Designing a nanobody against an IS110-like transposase domain

The nanobody covers a largely hydrophobic surface of helices and neighbouring loops, with charged residues at its rim. This surface belongs to the target, a transposase IS110-like N-terminal domain-containing protein from Alphaproteobacteria. All structures and outcomes here come from computation rather than experiment.

Target sequence: MEHYIGIDVSMKKTAISIRQNGKRIWRGKCVSDPQLLAAVIRKRAPHVRRVVFETGPLSVWFYHALTAEGLPVICINARHAKAALDMAANKTDANDADGLAHLAEVGFYREVRVKGFDSC

Starting nanobody: DVQLVESGGGLVQAGGSLRLSCAASGFTYITILDYWGRQAPGKGREWVSGILTLTGITAYASSVKGRFTISRDNAKNTLYLQMNNLKPEDTALYYCAKVVLGSGWFLYWGQGTQVTVSS

Numbering is sequential along each chain and follows no antibody scheme. At the start, the binder's CDR1 and CDR2 loops gather around target Trp61 and Met11, while CDR3 reaches target Gly56 and Pro57. The binder's framework helps enclose target Phe117 and forms a salt bridge with target Glu69. Each design is made from, and compared with, the best so far, called the baseline.

1. What do Ile32Leu in CDR1 and Leu52Met in CDR2 do together? Result: Predicted affinity is about the same, and the baseline stays. The longer Met52 keeps target Trp61 and adds Met11 and Leu58, while binder Tyr35 gains a hydrogen bond to the Trp61 backbone. Target Leu58 loses binder residue 32 but gains Leu33. The mutations may offset each other, or both may matter little.

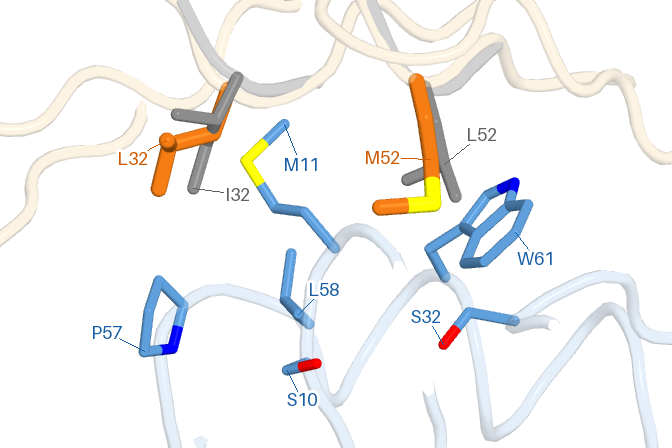
Leu52Met and Ile32Leu near target Met11, Leu58 and Trp61, with old side chains gray, new ones orange and target residues blue. Each close-up shows one of several predicted models, with close polar atoms joined by dashes; the discussion ignores those that don't recur across predictions.

2. How does Tyr35Gly in CDR1 fare with Tyr108Asp in CDR3? Result: The design is predicted to bind far more weakly, and it cannot be placed reliably on the target. Baseline Tyr35 rests against target Val60 and Phe117, whereas Tyr108 has no lasting contact. Losing the ring at 35 is the likelier cause, though the new charge could contribute.

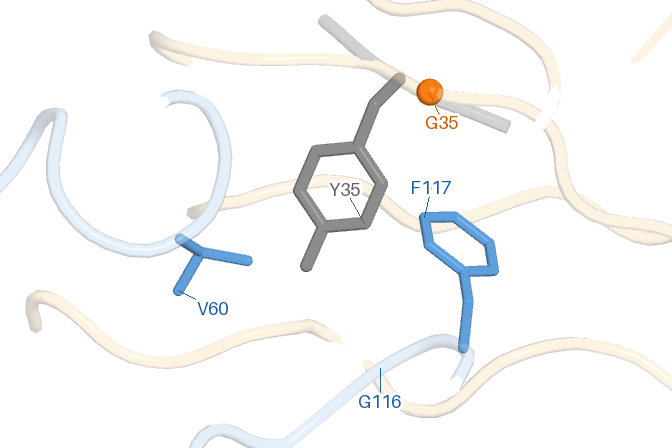
Tyr35Gly beside target Val60, Gly116 and Phe117.

3. What follows from Leu33Trp in CDR1 with Leu52Phe and Leu54Tyr in CDR2? Result: These mutations are predicted to destabilize the complex greatly, leaving its geometry uncertain. The original leucines meet target Trp61 from positions 33 and 52, and target Met11 and Lys12 from 54. Three rigid aromatic side chains may be too bulky for those spaces.

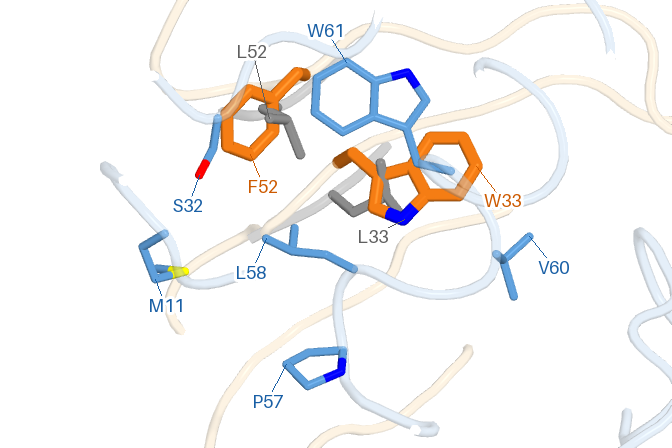
Leu52Phe and Leu33Trp around target Met11, Leu58 and Trp61.

4. What happens when Leu52Met is paired with Leu107Met in CDR3? Result: The design is predicted to bind far more tightly and becomes the baseline. Met52 again spans target Met11, Leu58 and Trp61, and Met107 keeps leucine's contact with target Phe117. Binder Leu33 gains target Leu58, and binder Tyr35 lies against Trp61 and hydrogen-bonds to its backbone, although binder Ile32, Thr55 and Val99 give up some packing. Flexible methionine plausibly fills the space at 52 better, but design 1 has it without benefit, so the credit goes to the pair.

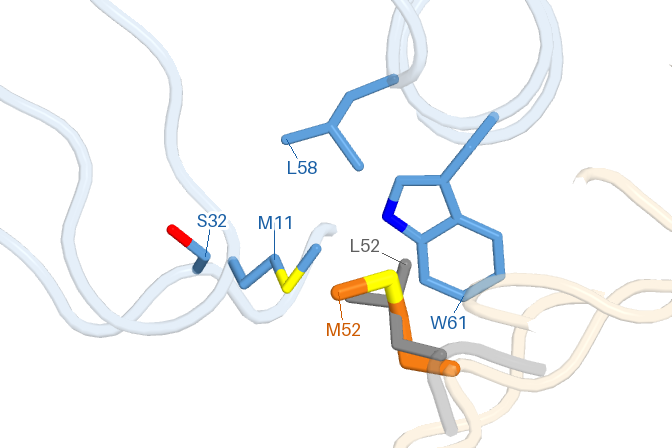
Leu52Met among target Met11, Ser32, Leu58 and Trp61.

5. What is the effect of Tyr35Phe with Gly50Asn in CDR2? Result: Predicted affinity is far lower, and no dependable binding arrangement emerges. Phenylalanine lacks the hydroxyl that probably links Tyr35 to the backbone of target Trp61. Asparagine adds a polar side chain where Gly50 just grazes that tryptophan. Either change could be responsible.

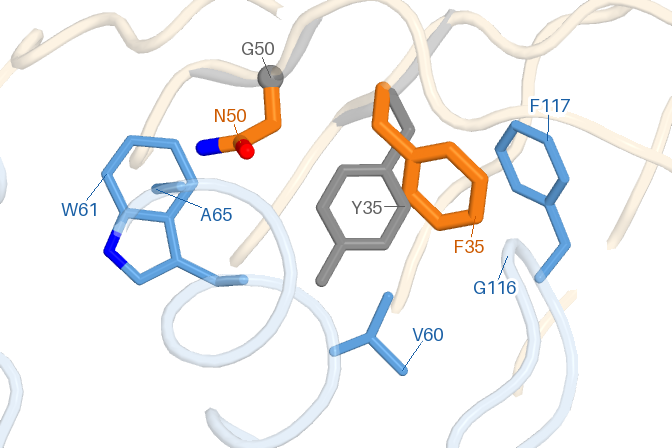
Tyr35Phe and Gly50Asn, superimposed on the earlier design's pose, near target Val60, Trp61 and Phe117.

6. How do Leu33Tyr and the CDR3 mutation Trp105Thr perform? Result: They underperform by a wide margin in silico. Tyr33 keeps target Trp61 but trades Leu58 for Val60, and the small Thr105 retains target Pro57 while losing Gly56. Binder Tyr35 also loses its hold on Trp61, and binder Ile32 leaves target Met11. This suggests that a ring at 33 disturbs its neighbours while threonine covers too little surface.

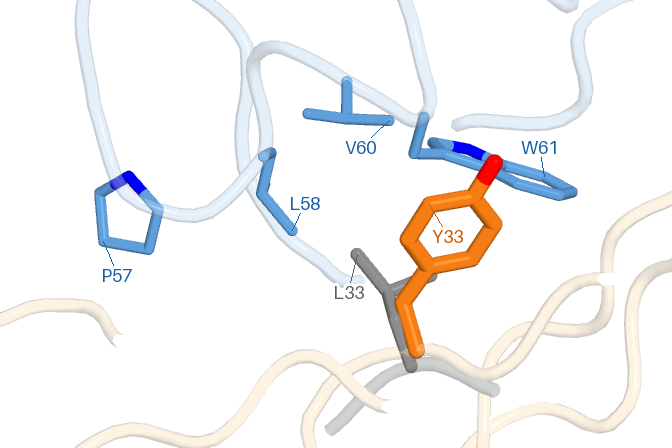
Leu33Tyr next to target Leu58, Val60 and Trp61.

7. What comes of Met52Leu, Trp105Tyr and Met107Asn? Result: The combination is predicted to be very harmful. Leu52 reaches only target Trp61, Tyr105 loses target Gly56, and the polar Asn107 no longer meets target Phe117. Binder Tyr35 separates from Trp61 as well. Binder Ile32 and Thr55 recover their starting contacts, apparently too little to repay the lost hydrophobic packing.

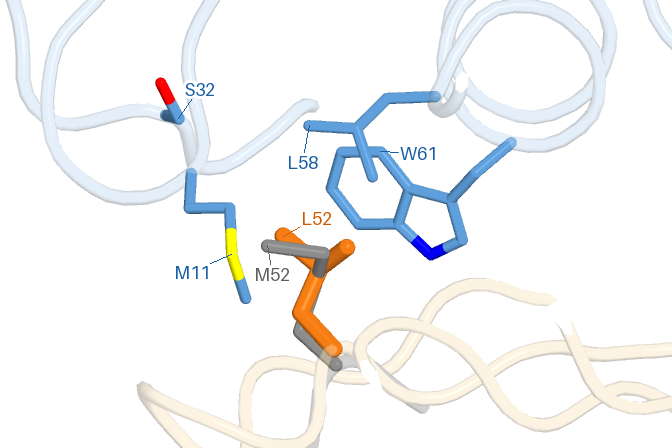
Met52Leu with target Met11, Leu58 and Trp61.

8. What do Gly50Tyr and Ile57Asn, both in CDR2, do? Result: Binding is predicted to be much weaker, with no trustworthy model of the complex. In the baseline, Gly50 lies close to target Trp61, and Ile57 contacts target Asp33 and Trp61. Tyrosine may crowd the tryptophan, while asparagine would replace part of its nonpolar cover with an amide.

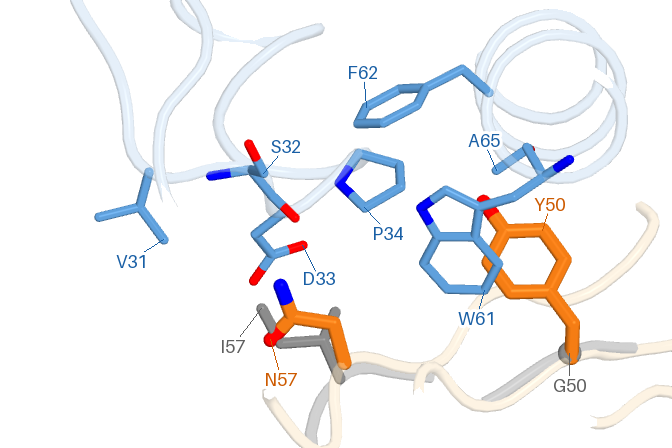
Ile57Asn and Gly50Tyr, overlaid on the earlier design's pose, near target Asp33, Trp61 and Ala65.

9. How do Tyr29Phe and Thr31Ile in CDR1 fare with Val99Thr in CDR3? Result: Predicted affinity is higher, and all three mutations join the baseline. Positions 29 and 31 have no persistent target contact before or after, and Thr99, like valine, only brushes target Pro57. Binder Tyr35 even loses its hydrogen bond to target Trp61. The contacts do not explain this gain.

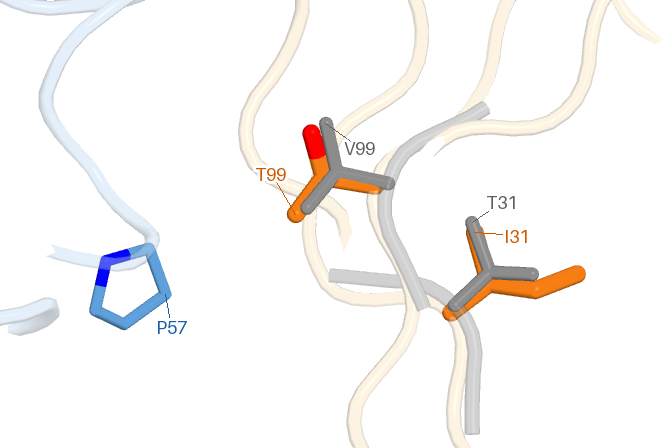
Val99Thr and Thr31Ile, shown with target Pro57.

10. What happens with Met52Leu, Thr99Val and Trp105Tyr? Result: The design is predicted to bind far more weakly. Leu52 gives up target Met11 and Leu58, Tyr105 keeps target Pro57 but not Gly56, and residue 99 stays at the margin. The changes at 52 and 105 are shared with design 7, which suggests that at least one is costly even with Met107 intact.

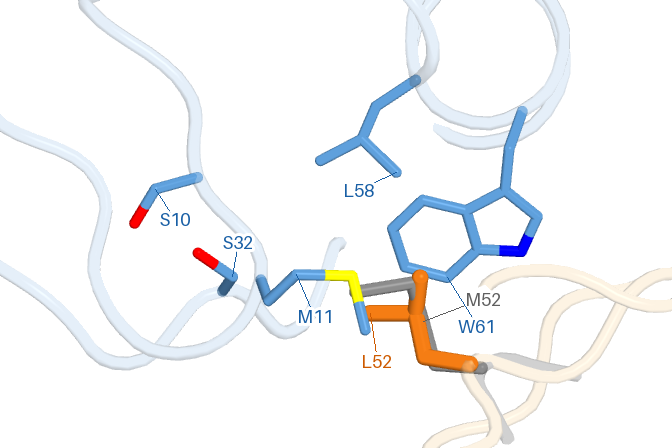
Met52Leu beside target Ser10, Met11, Leu58 and Trp61.

11. What is the effect of Leu33Val with Tyr35Leu? Result: The design underperforms the baseline in silico. Both residues still meet target Trp61, but the shorter Val33 loses target Leu58, and Leu35 loses target Val60 while keeping Phe117. The backbone of binder Gly50 gains a hydrogen bond to Trp61, and binder Trp105 reaches target Lys115. Smaller hydrophobic side chains seem to preserve the interface but fill it less well.

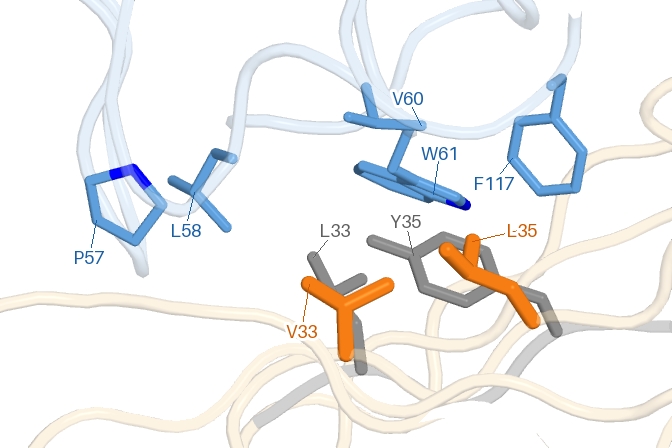
Tyr35Leu and Leu33Val near target Leu58, Val60, Trp61 and Phe117.

12. How does Ile32Leu combine with Gly50Tyr? Result: The pair is predicted to destabilize the complex severely, and the binder's position becomes uncertain. Baseline Ile32 contacts target Met11, and Gly50 skims target Trp61. Since Leu32 appears in the neutral design 1 and Tyr50 in the much poorer design 8, crowding at 50 is the more probable cause.

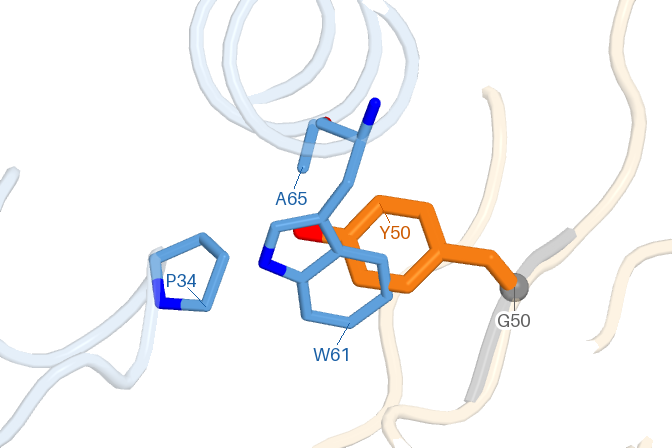
Gly50Tyr, placed on the earlier design's pose, with target Pro34, Trp61 and Ala65.

13. What follows from Met52Leu, Leu54Ala and Met107Tyr? Result: Predicted affinity is much lower. Leu52 again retains only target Trp61, which binder Tyr35 loses, and Ala54 keeps target Met11 but drops Lys12. Tyr107 settles against target Val60 and Lys115, where methionine only grazes Val60 and Phe117. Binder Ile32 and Thr55 also gain contacts, but thinner packing at 52 and 54 may outweigh these additions.

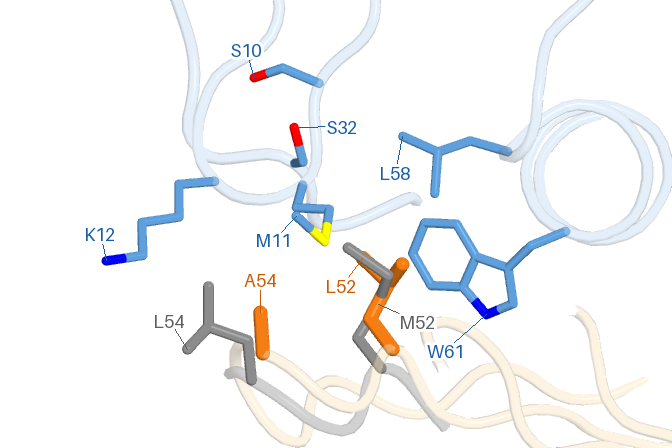
Met52Leu and Leu54Ala near target Met11, Lys12, Leu58 and Trp61.

14. How does Leu33Tyr fare with Ile51Val in CDR2? Result: Together they are predicted to be highly harmful. As in design 6, Tyr33 exchanges target Leu58 for Val60, and binder Tyr35 comes away from target Trp61. Residue 51 hardly meets Trp61 in either form. The repeated pattern, now with binder Trp105 intact, points toward a poor fit for the ring at 33.

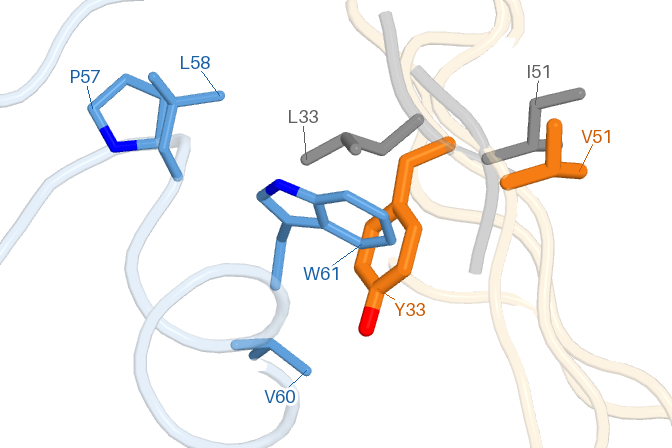
Leu33Tyr and Ile51Val with target Leu58, Val60 and Trp61.

15. What do Leu54Val, Trp105Met and Met107Gly do? Result: The design is predicted to bind much more weakly. Val54 scarcely reaches target Met11 and Lys12, Met105 meets target Ser59 in place of Gly56 and Pro57, and Gly107 loses methionine's light contacts. Every side chain shrinks, so the loss may reflect less buried surface at several sites.

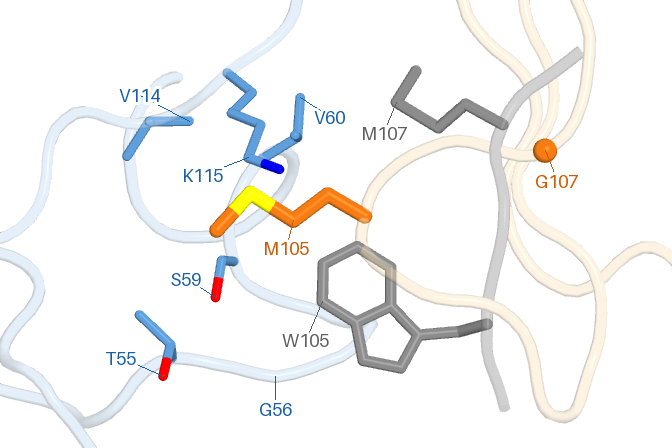
Trp105Met and Met107Gly near target Gly56, Ser59 and Val60, with the old binder superimposed on the new pose.

16. What happens with Ile51Val and Ile57Leu? Result: Predicted affinity is lower. Leu57 contacts target Asp33 and Trp61 just as isoleucine does, and residue 51 remains peripheral. The contacts offer no explanation, though side-chain shape or the internal packing of CDR2 could matter.

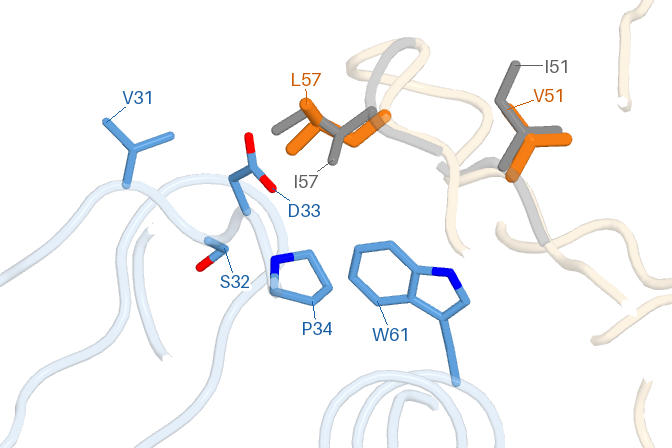
Ile57Leu and Ile51Val beside target Asp33, Pro34 and Trp61.

17. What comes of pairing Gly50Ala with Ile57Leu? Result: The design underperforms heavily in silico and has no reliable placement on the target. Leu57 preserves its contacts in design 16, where the loss is milder, so suspicion falls on Ala50. Even a methyl group may be too much beside target Trp61, or the backbone may need glycine's flexibility.

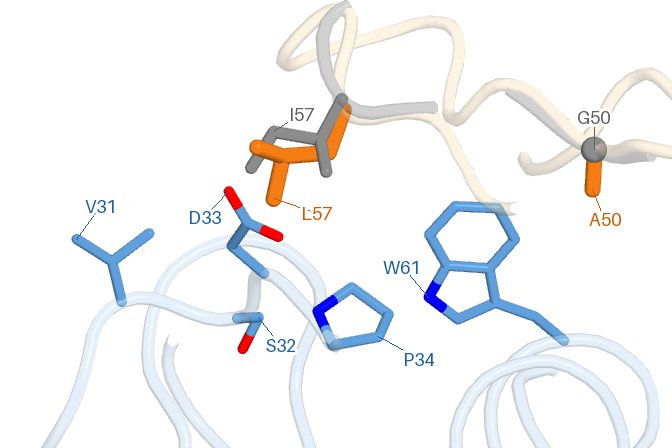
Ile57Leu and Gly50Ala, overlaid on the earlier design's pose, near target Asp33 and Trp61.

18. How do Ile57Lys and Thr99Leu perform? Result: They are predicted to destabilize the complex strongly. Lys57 forms a salt bridge with target Asp33 but leaves Trp61, while Leu99 only brushes target Pro57 and Leu58. Binder Leu33 and Met52 both lose Leu58, and binder Trp47 loses target Ala65, although binder Tyr35 regains its hydrogen bond. The added polar interactions apparently cannot replace the lost nonpolar packing.

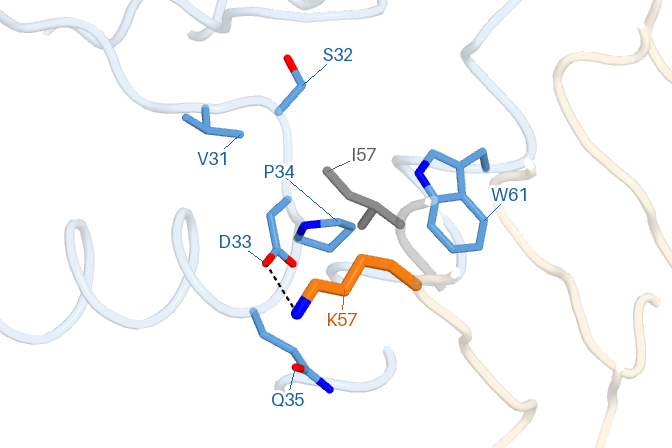
Ile57Lys with target Asp33, Pro34 and Trp61.

The best overall is design 9, which carries Tyr29Phe, Thr31Ile, Leu52Met, Val99Thr and Leu107Met. It is predicted to bind far more tightly than the starting nanobody, and its interface is modelled with confidence.

Final nanobody: DVQLVESGGGLVQAGGSLRLSCAASGFTFIIILDYWGRQAPGKGREWVSGIMTLTGITAYASSVKGRFTISRDNAKNTLYLQMNNLKPEDTALYYCAKTVLGSGWFMYWGQGTQVTVSS

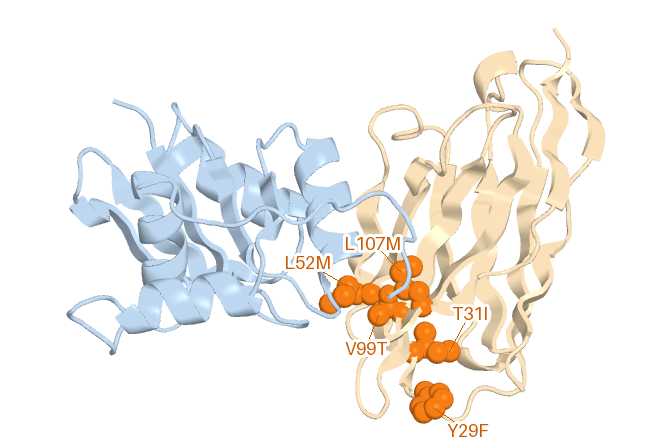
The whole final complex, with the target pale blue, the binder pale orange and side chains that differ from the start as orange spheres.

Against this target, the predictions favor closely fitted hydrophobic packing around target Trp61, Leu58 and Met11. On the binder, that means leucine at 33 and 54, flexible methionine at 52, isoleucine at 57 and glycine at 50. They also favor large aromatics where the binder already has them: Tyr35 spanning target Val60, Trp61 and Phe117, and Trp105 over target Gly56 and Pro57. Because the mutations come in groups, each preference is an inference. Binder Phe29, Ile31, Thr99 and Met107 belong to favored combinations despite little or no final contact.

The framework supplies much of the remaining interface, though no mutation tests it. Binder Arg45, Trp47, Tyr95 and Trp109 surround target Phe117, and binder Lys65 pairs with target Glu69.

The predictions argue against adding a side chain at binder position 50, placing a ring at 33, shrinking 35, 52, 54 or 105, and making 57 polar or charged. They favor keeping the nonpolar cover of target Trp61 and Leu58 over trading it for a hydrogen bond or salt bridge.